The target is a MEKHLA domain-containing protein from unclassified Nitrosomonadales.

Target sequence: MTKKTLPLVDEGSLVEAFDACAYPIASHDARSLFNYANPAALSLFKTRLDDMVGVHSSASAPDFAQQDRERLLAEVTQYGYSENYQGIRTAFDGTLFQIHNATVWNIIDESGHYHGQAVVILEHTYL

Starting nanobody, numbered sequentially along the chain: EVQLVESGGGVVQPGGSLRLSCVASRIIVRLNAMAWYRQTPGNQRDWLATILKSGRTAYADSVKGRFTVSRDNAKNTVYLQMNSLRPEDTALYYCRDLNNNYWGQGTLVTVSS

All structures and binding outcomes here are computed predictions, not measurements.

## Mutant 1

The binder changes from S to T at position 54, in CDR2, where the serine makes side-chain and backbone hydrogen bonds to target D51. According to the model, this likely diminishes binding. T54 still bonds to D51 and rests against it, but the backbone bond is lost, which may explain the cost. The starting design remains the template.

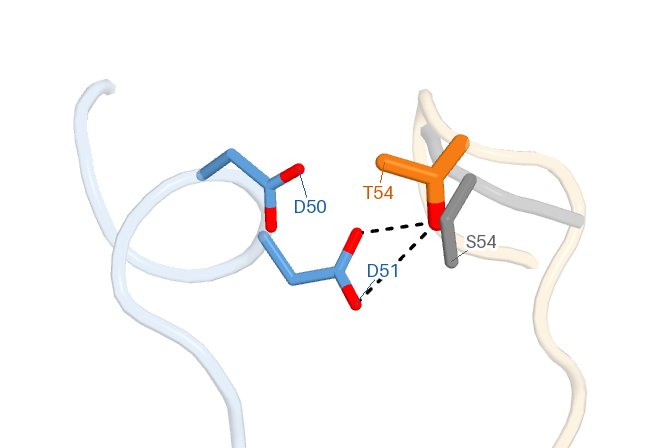
S to T at position 54 beside target D50 and D51, with the old side chain gray, the new one orange and target residues blue. These views use one predicted model apiece and draw its polar contacts as dashes; the text goes by what most predictions agree on, which may be fewer bonds.

## Mutant 2

The mutation is L to N at position 98, in CDR3. The leucine contacts target A59 and shares a backbone hydrogen bond with target H56. The mutant is predicted to engage the target far less strongly than the template does. No reliable pose emerges, though a small polar group plausibly suits this nonpolar contact poorly.

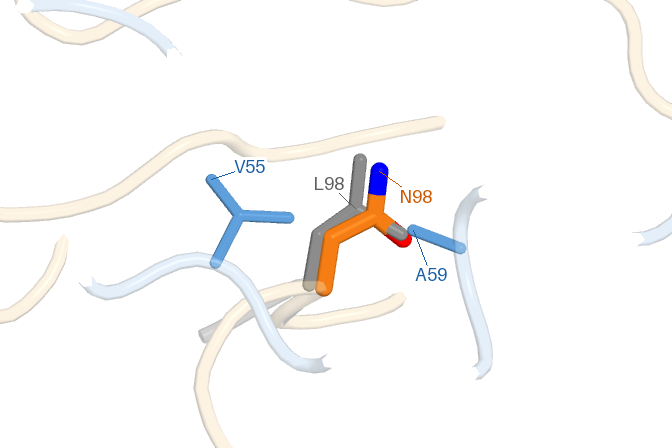
L to N at position 98, overlaid on the template's pose near target V55 and A59.

## Mutant 3

L to E at position 31 alters a CDR1 residue with no consistent target contact. The computed effect on binding is favorable, and the mutant becomes the template. Binder E31 makes no consistent contact either, so the contacts do not explain the gain.

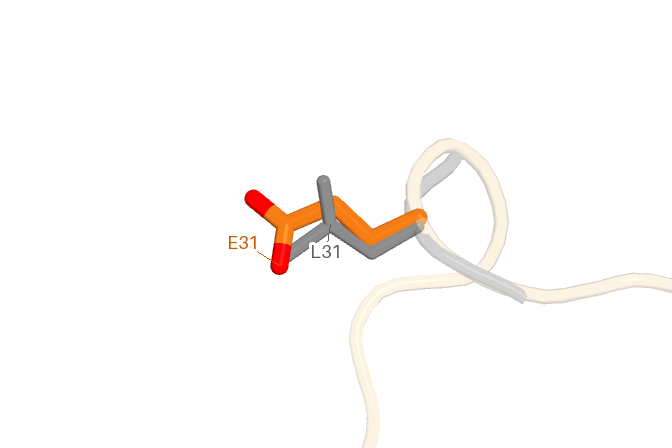
L to E at position 31, with no target residue close enough to draw.

## Mutant 4

This mutant combines R to A at position 56, L to W at position 98 and N to S at position 99. In the template, the arginine grazes target R48 and D51, the leucine meets target H56 and A59, and the asparagine lies against target G54 and V55, bonding to the G54 backbone.

The interface is expected to become neither stronger nor weaker, and the template stays. Binder W98 keeps the backbone bond and covers target V55, A59 and F92, while binder K53 gains a bond to the target V53 backbone. The new alanine and serine only brush the target, so gains and losses may cancel.

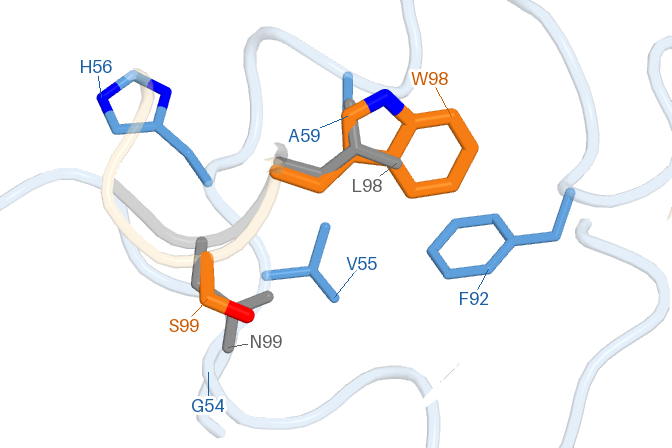
L to W at position 98 and N to S at position 99, with target G54, V55, H56, A59 and F92.

## Mutant 5

The mutations are A to L at position 58, R to Y at position 96 and N to H at position 101. The alanine contacts target D93, the arginine and asparagine both hydrogen-bond to target S58, and the asparagine also touches target H56. Together they make predicted binding much weaker. The mutant cannot be placed reliably; disrupted bonding to S58 is a possible cause, but no single mutation can be blamed.

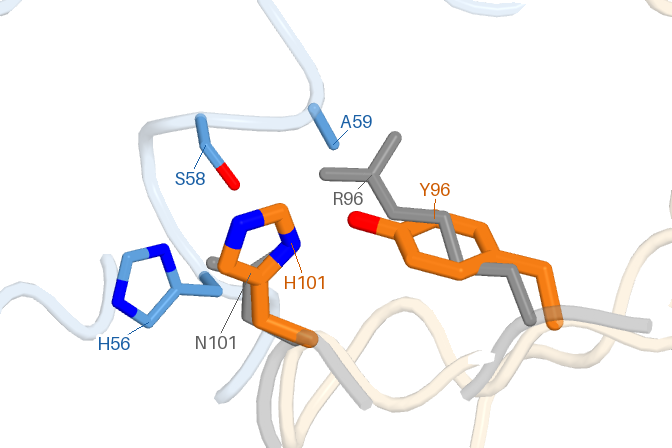
N to H at position 101 and R to Y at position 96, with target H56, S58 and A59.

## Mutant 6

N to L at position 99 replaces an amide that bonds to the target G54 backbone and lies against G54 and V55. The modelled interaction loses much of the template's strength. No dependable pose results, which suggests that this template relies on a polar residue here or has trouble accommodating leucine.

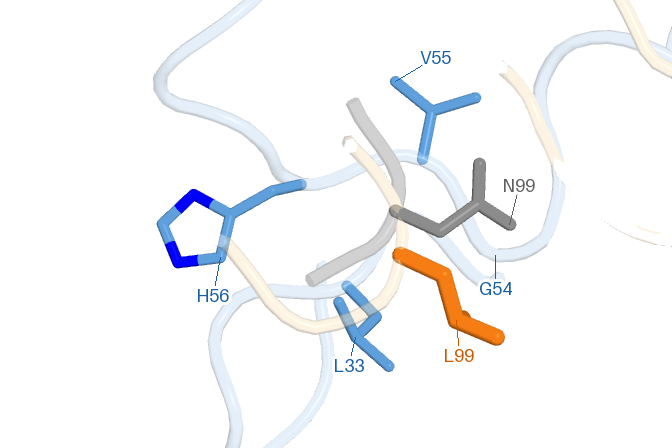
N to L at position 99, with target L33, G54, V55 and H56.

## Mutant 7

S to T at position 54 returns, now on the template carrying E31, where the serine has the same bonds to target D51. The model indicates that binding likely diminishes. Threonine again trades the backbone bond for packing on D51, perhaps because its branched side chain shifts the loop.

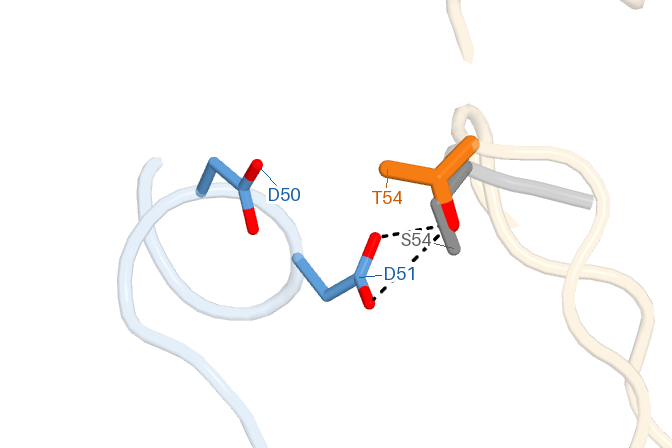
S to T at position 54, with target D50 and D51.

## Mutant 8

The binder takes S to L at position 54, Y to T at position 59 and R to Y at position 96. The serine bonds to target D51, the tyrosine grazes target D93, and the arginine bonds to target S58. In the prediction, this mutant engages the target far more weakly than the template and has no reliable pose. Replacing two hydrogen-bonding side chains may be responsible, though the mutations' effects cannot be separated.

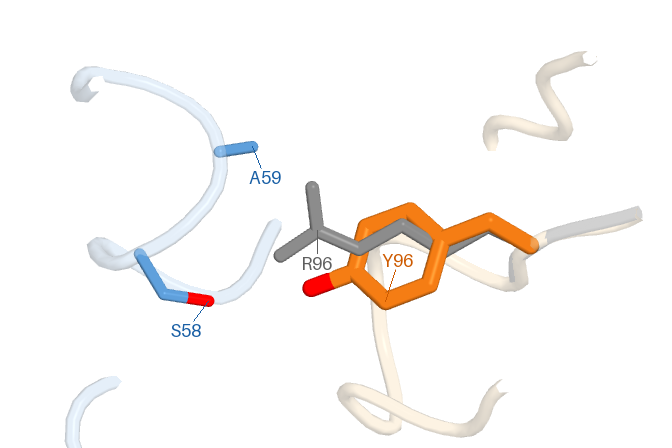
R to Y at position 96, overlaid on the template's pose near target S58 and A59.

## Mutant 9

L to F at position 52 enlarges a CDR2 residue that sits against target D51 and F92. The predicted effect is favorable, and the mutation is carried forward.

F52 has the same neighbors, and its ring may fit the aromatic target F92 better. The surrounding contacts also change. Binder R56 gains a salt bridge to target D50, while binder K53 loses its bond to the D50 backbone. Binder S54 loses its backbone bond to D51, and binder A58 leaves target D93.

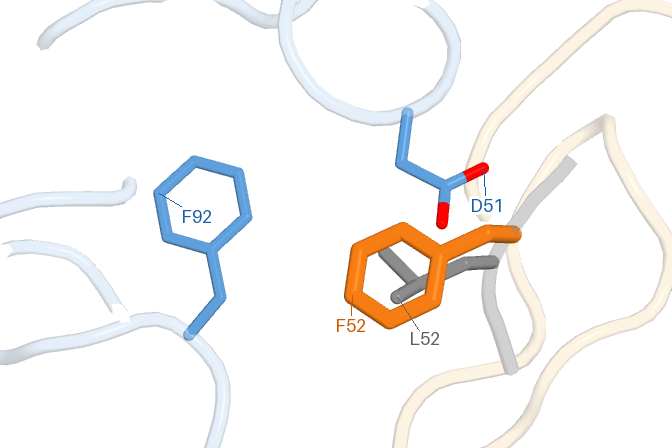
L to F at position 52, with target D51 and F92.

## Mutant 10

This mutant joins S to T at position 54, N to L at position 99 and N to D at position 101. The old residues bond to target D51, G54 and S58, respectively, and N101 also touches target H56. The modelled interface becomes neither stronger nor weaker, so the template is unchanged.

T54 keeps the D51 bond and packs against target D50 and D51. L99 exchanges G54 for target L33, D101 preserves the asparagine's contacts, and binder K53 bonds to the target V53 backbone. Two previously costly mutations are tolerated in this combination, possibly because F52 has altered the fit.

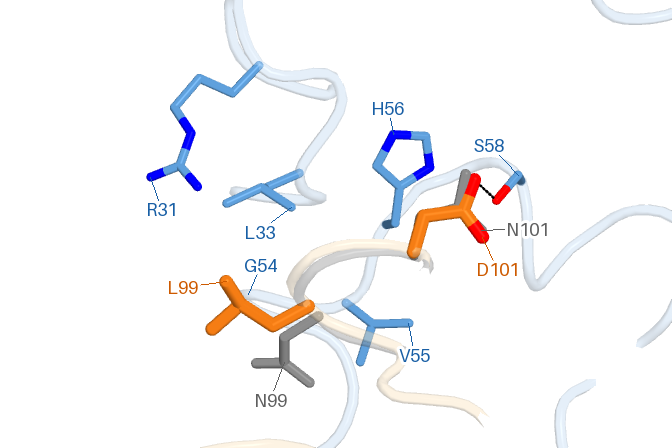
N to L at position 99 and N to D at position 101, with target R31, L33, G54, V55, H56 and S58.

## Mutant 11

The mutations are R to Y at position 56, R to Y at position 96 and L to I at position 98. R56 forms salt bridges with target D50 and D51 beside target R48, R96 bonds to target S58, and L98 meets target H56 and A59. The combination makes computed binding much weaker, with no trustworthy pose. Lost salt bridges may contribute. Tyrosine at position 96, shared with mutants 5 and 8, is also suspect but is not tested alone.

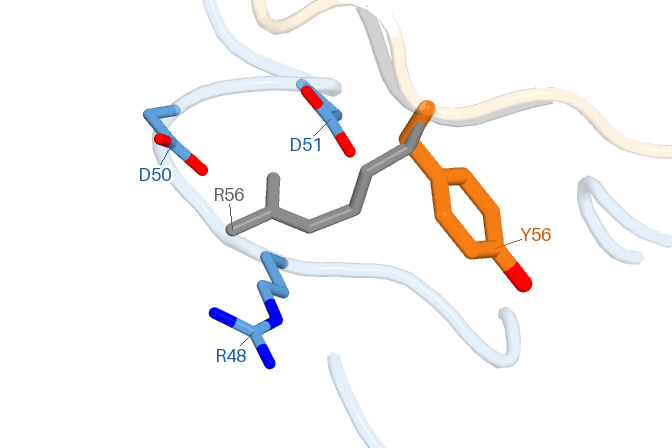
R to Y at position 56, overlaid on the template's pose near target R48, D50 and D51.

## Mutant 12

S to N at position 54 lengthens a side chain that hydrogen-bonds to target D51. The predicted interaction keeps about the strength of the template, which is retained. N54 bonds to both target D50 and D51, but binder L98 loses contact with target A59, perhaps offsetting the gain.

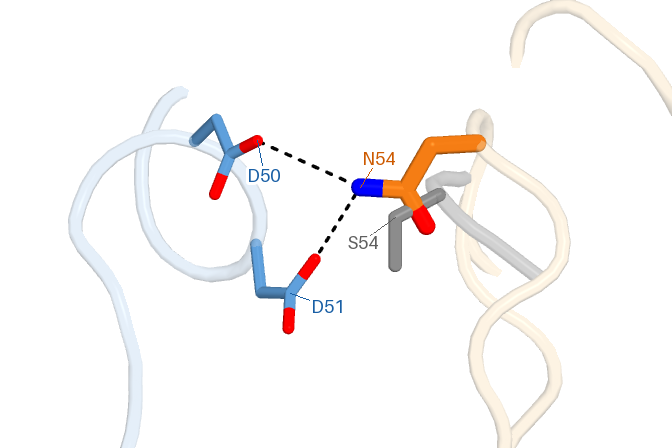
S to N at position 54, with target D50 and D51.

## Mutant 13

I to K at position 28 accompanies S to T at position 54 and N to L at position 99. The isoleucine, in CDR1, has no stable target contact, while the serine bonds to target D51 and the asparagine to target G54. By the model's account, the set likely enhances binding, and all three mutations enter the template.

K28 makes no stable contact. T54 keeps the D51 bond and touches target D50, and L99 finds a nonpolar partner in target L33. Binder K53 bonds to the target V53 backbone, and binder L98 gains target V55. The added packing may help, but mutant 10 shares T54 and L99 without a gain, so the credit cannot be assigned.

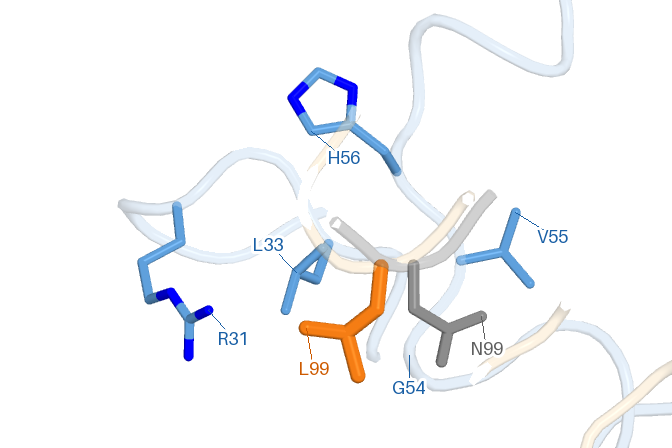
N to L at position 99, with target R31, L33, G54, V55 and H56.

## Mutant 14

The binder takes R to H at position 56, L to T at position 99 and N to R at position 101. The arginine pairs with target D50 and D51, the leucine touches target L33, and the asparagine meets target H56 and S58. The mutant is expected to engage the target far less strongly than the template.

The histidine hydrogen-bonds to target R48 and D51 but forms no salt bridge, and T99 leaves L33 for the target G54 backbone. Binder R101 approaches the like charge of target R69, and neither it nor binder R96 bonds to S58. Some packing on target V55 and D63 also disappears. Several of these changes probably add up.

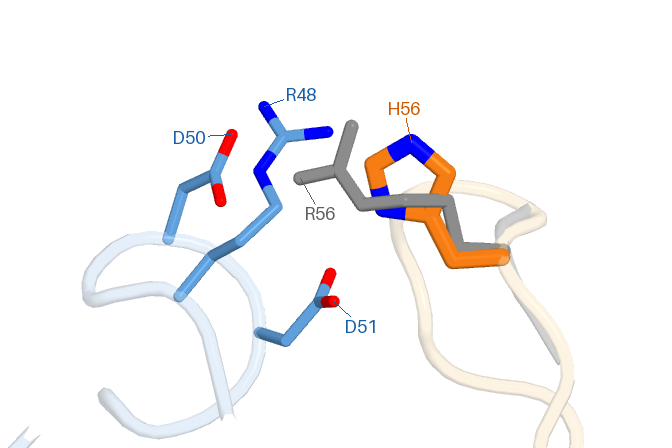
R to H at position 56, with target R48, D50 and D51.

## Mutant 15

Y to R at position 59 changes a residue that only skims target D93. No appreciable effect is predicted, and the template stays. R59 also just skims D93 and forms no salt bridge, suggesting that the position is too peripheral to exploit that charge.

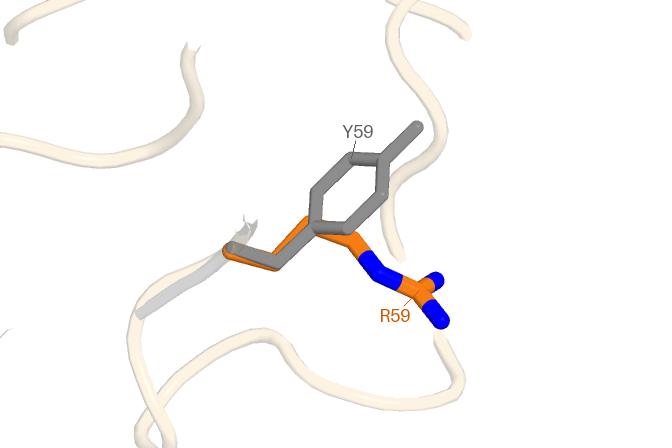
Y to R at position 59, with no target residue close enough to draw.

## Mutant 16

R to K at position 56 replaces the arginine that bridges target D50 and D51 while lying against target R48. Under this mutation, the modelled interface becomes much weaker. K56 loses the salt bridges and packing yet stays near the positive R48. Charge alone appears insufficient; arginine's broad, flat guanidinium group is probably what spans both carboxylates.

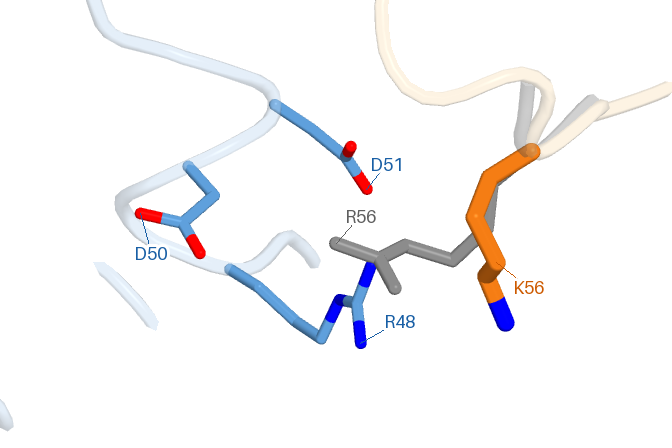
R to K at position 56, with target R48, D50 and D51.

## Mutant 17

N to G at position 101 removes a side chain that rests on target H56 and bonds to target S58. This makes predicted binding much weaker. G101 has no lasting target contact, and binder L98 loses target V55, so the asparagine may both grip the target and steady CDR3.

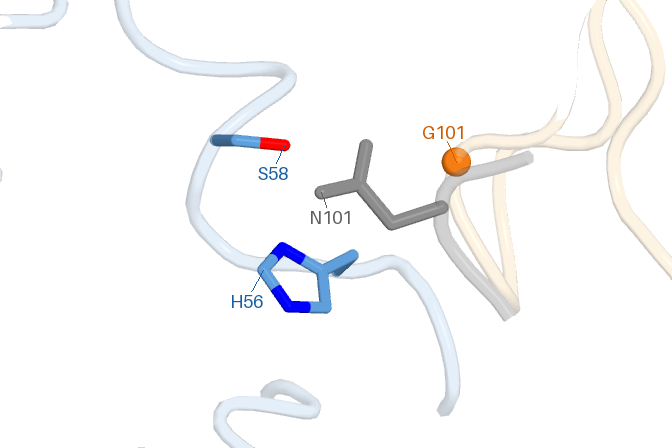
N to G at position 101, with target H56 and S58.

## Mutant 18

L to A at position 98 shortens a residue that contacts target V55 and pairs with the target H56 backbone. The computed interaction loses a great deal of strength against the template, and no reliable pose is found. Alanine could still make the backbone bond, so the missing nonpolar bulk is the likely cause.

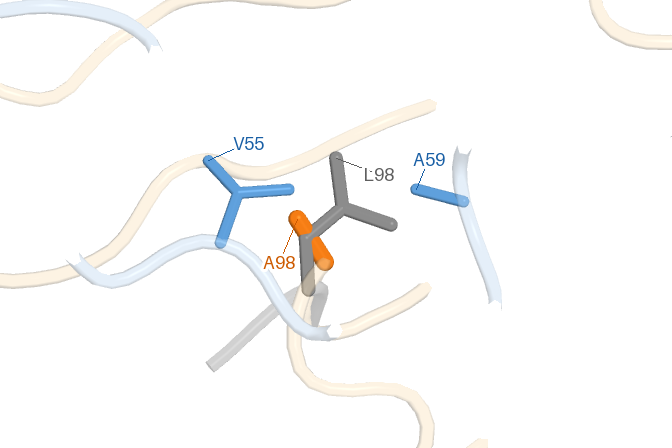
L to A at position 98, overlaid on the template's pose near target V55 and A59.

## What the predictions favor

The best design is mutant 13, which is predicted to bind far better than the start and has a confidently modelled interface. It differs from the start by K28, E31, F52, T54 and L99.

Final sequence: EVQLVESGGGVVQPGGSLRLSCVASRIKVRENAMAWYRQTPGNQRDWLATIFKTGRTAYADSVKGRFTVSRDNAKNTVYLQMNSLRPEDTALYYCRDLLNNYWGQGTLVTVSS

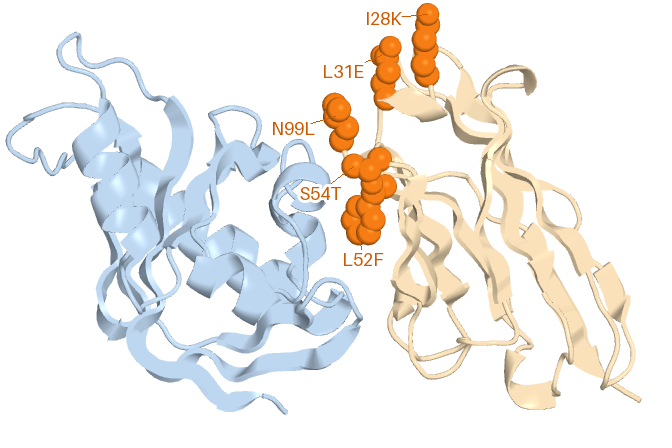
The final complex, with the target pale blue, the binder pale orange and side chains that differ from the start as orange spheres.

In CDR2, the predictions favor an aromatic F52 against target F92 and an arginine at position 56 to pair with target D50 and D51. Position 54 suits a small hydrogen-bonding side chain. Serine is preferred while its backbone bond to D51 exists, and threonine and asparagine are tolerated in designs carrying F52.

In CDR3, they favor a large nonpolar residue at position 98, near target V55 and A59, with its backbone bonded to target H56. They also favor hydrogen bonds to target S58 from binder R96 and N101, with aspartate tolerated at 101 in one combination. Leucine at position 99 can reach target L33, but is accommodated only in the designs that also carry F52 and T54.

The framework, untested by mutation, completes the modelled interface: binder Q44 meets target D63 and F64, binder R45 pairs with D63, and binder W47 covers target D93 and G94. Binder K28 and E31 accompany predicted gains without consistently touching the target.

The predictions disfavor lysine at position 56, small or polar residues at 98, glycine at 101, and combinations that put tyrosine at 96 or arginine at 101. Positions 54 and 99 are best judged on the template at hand, since their predicted preferences shift with the rest of the binder.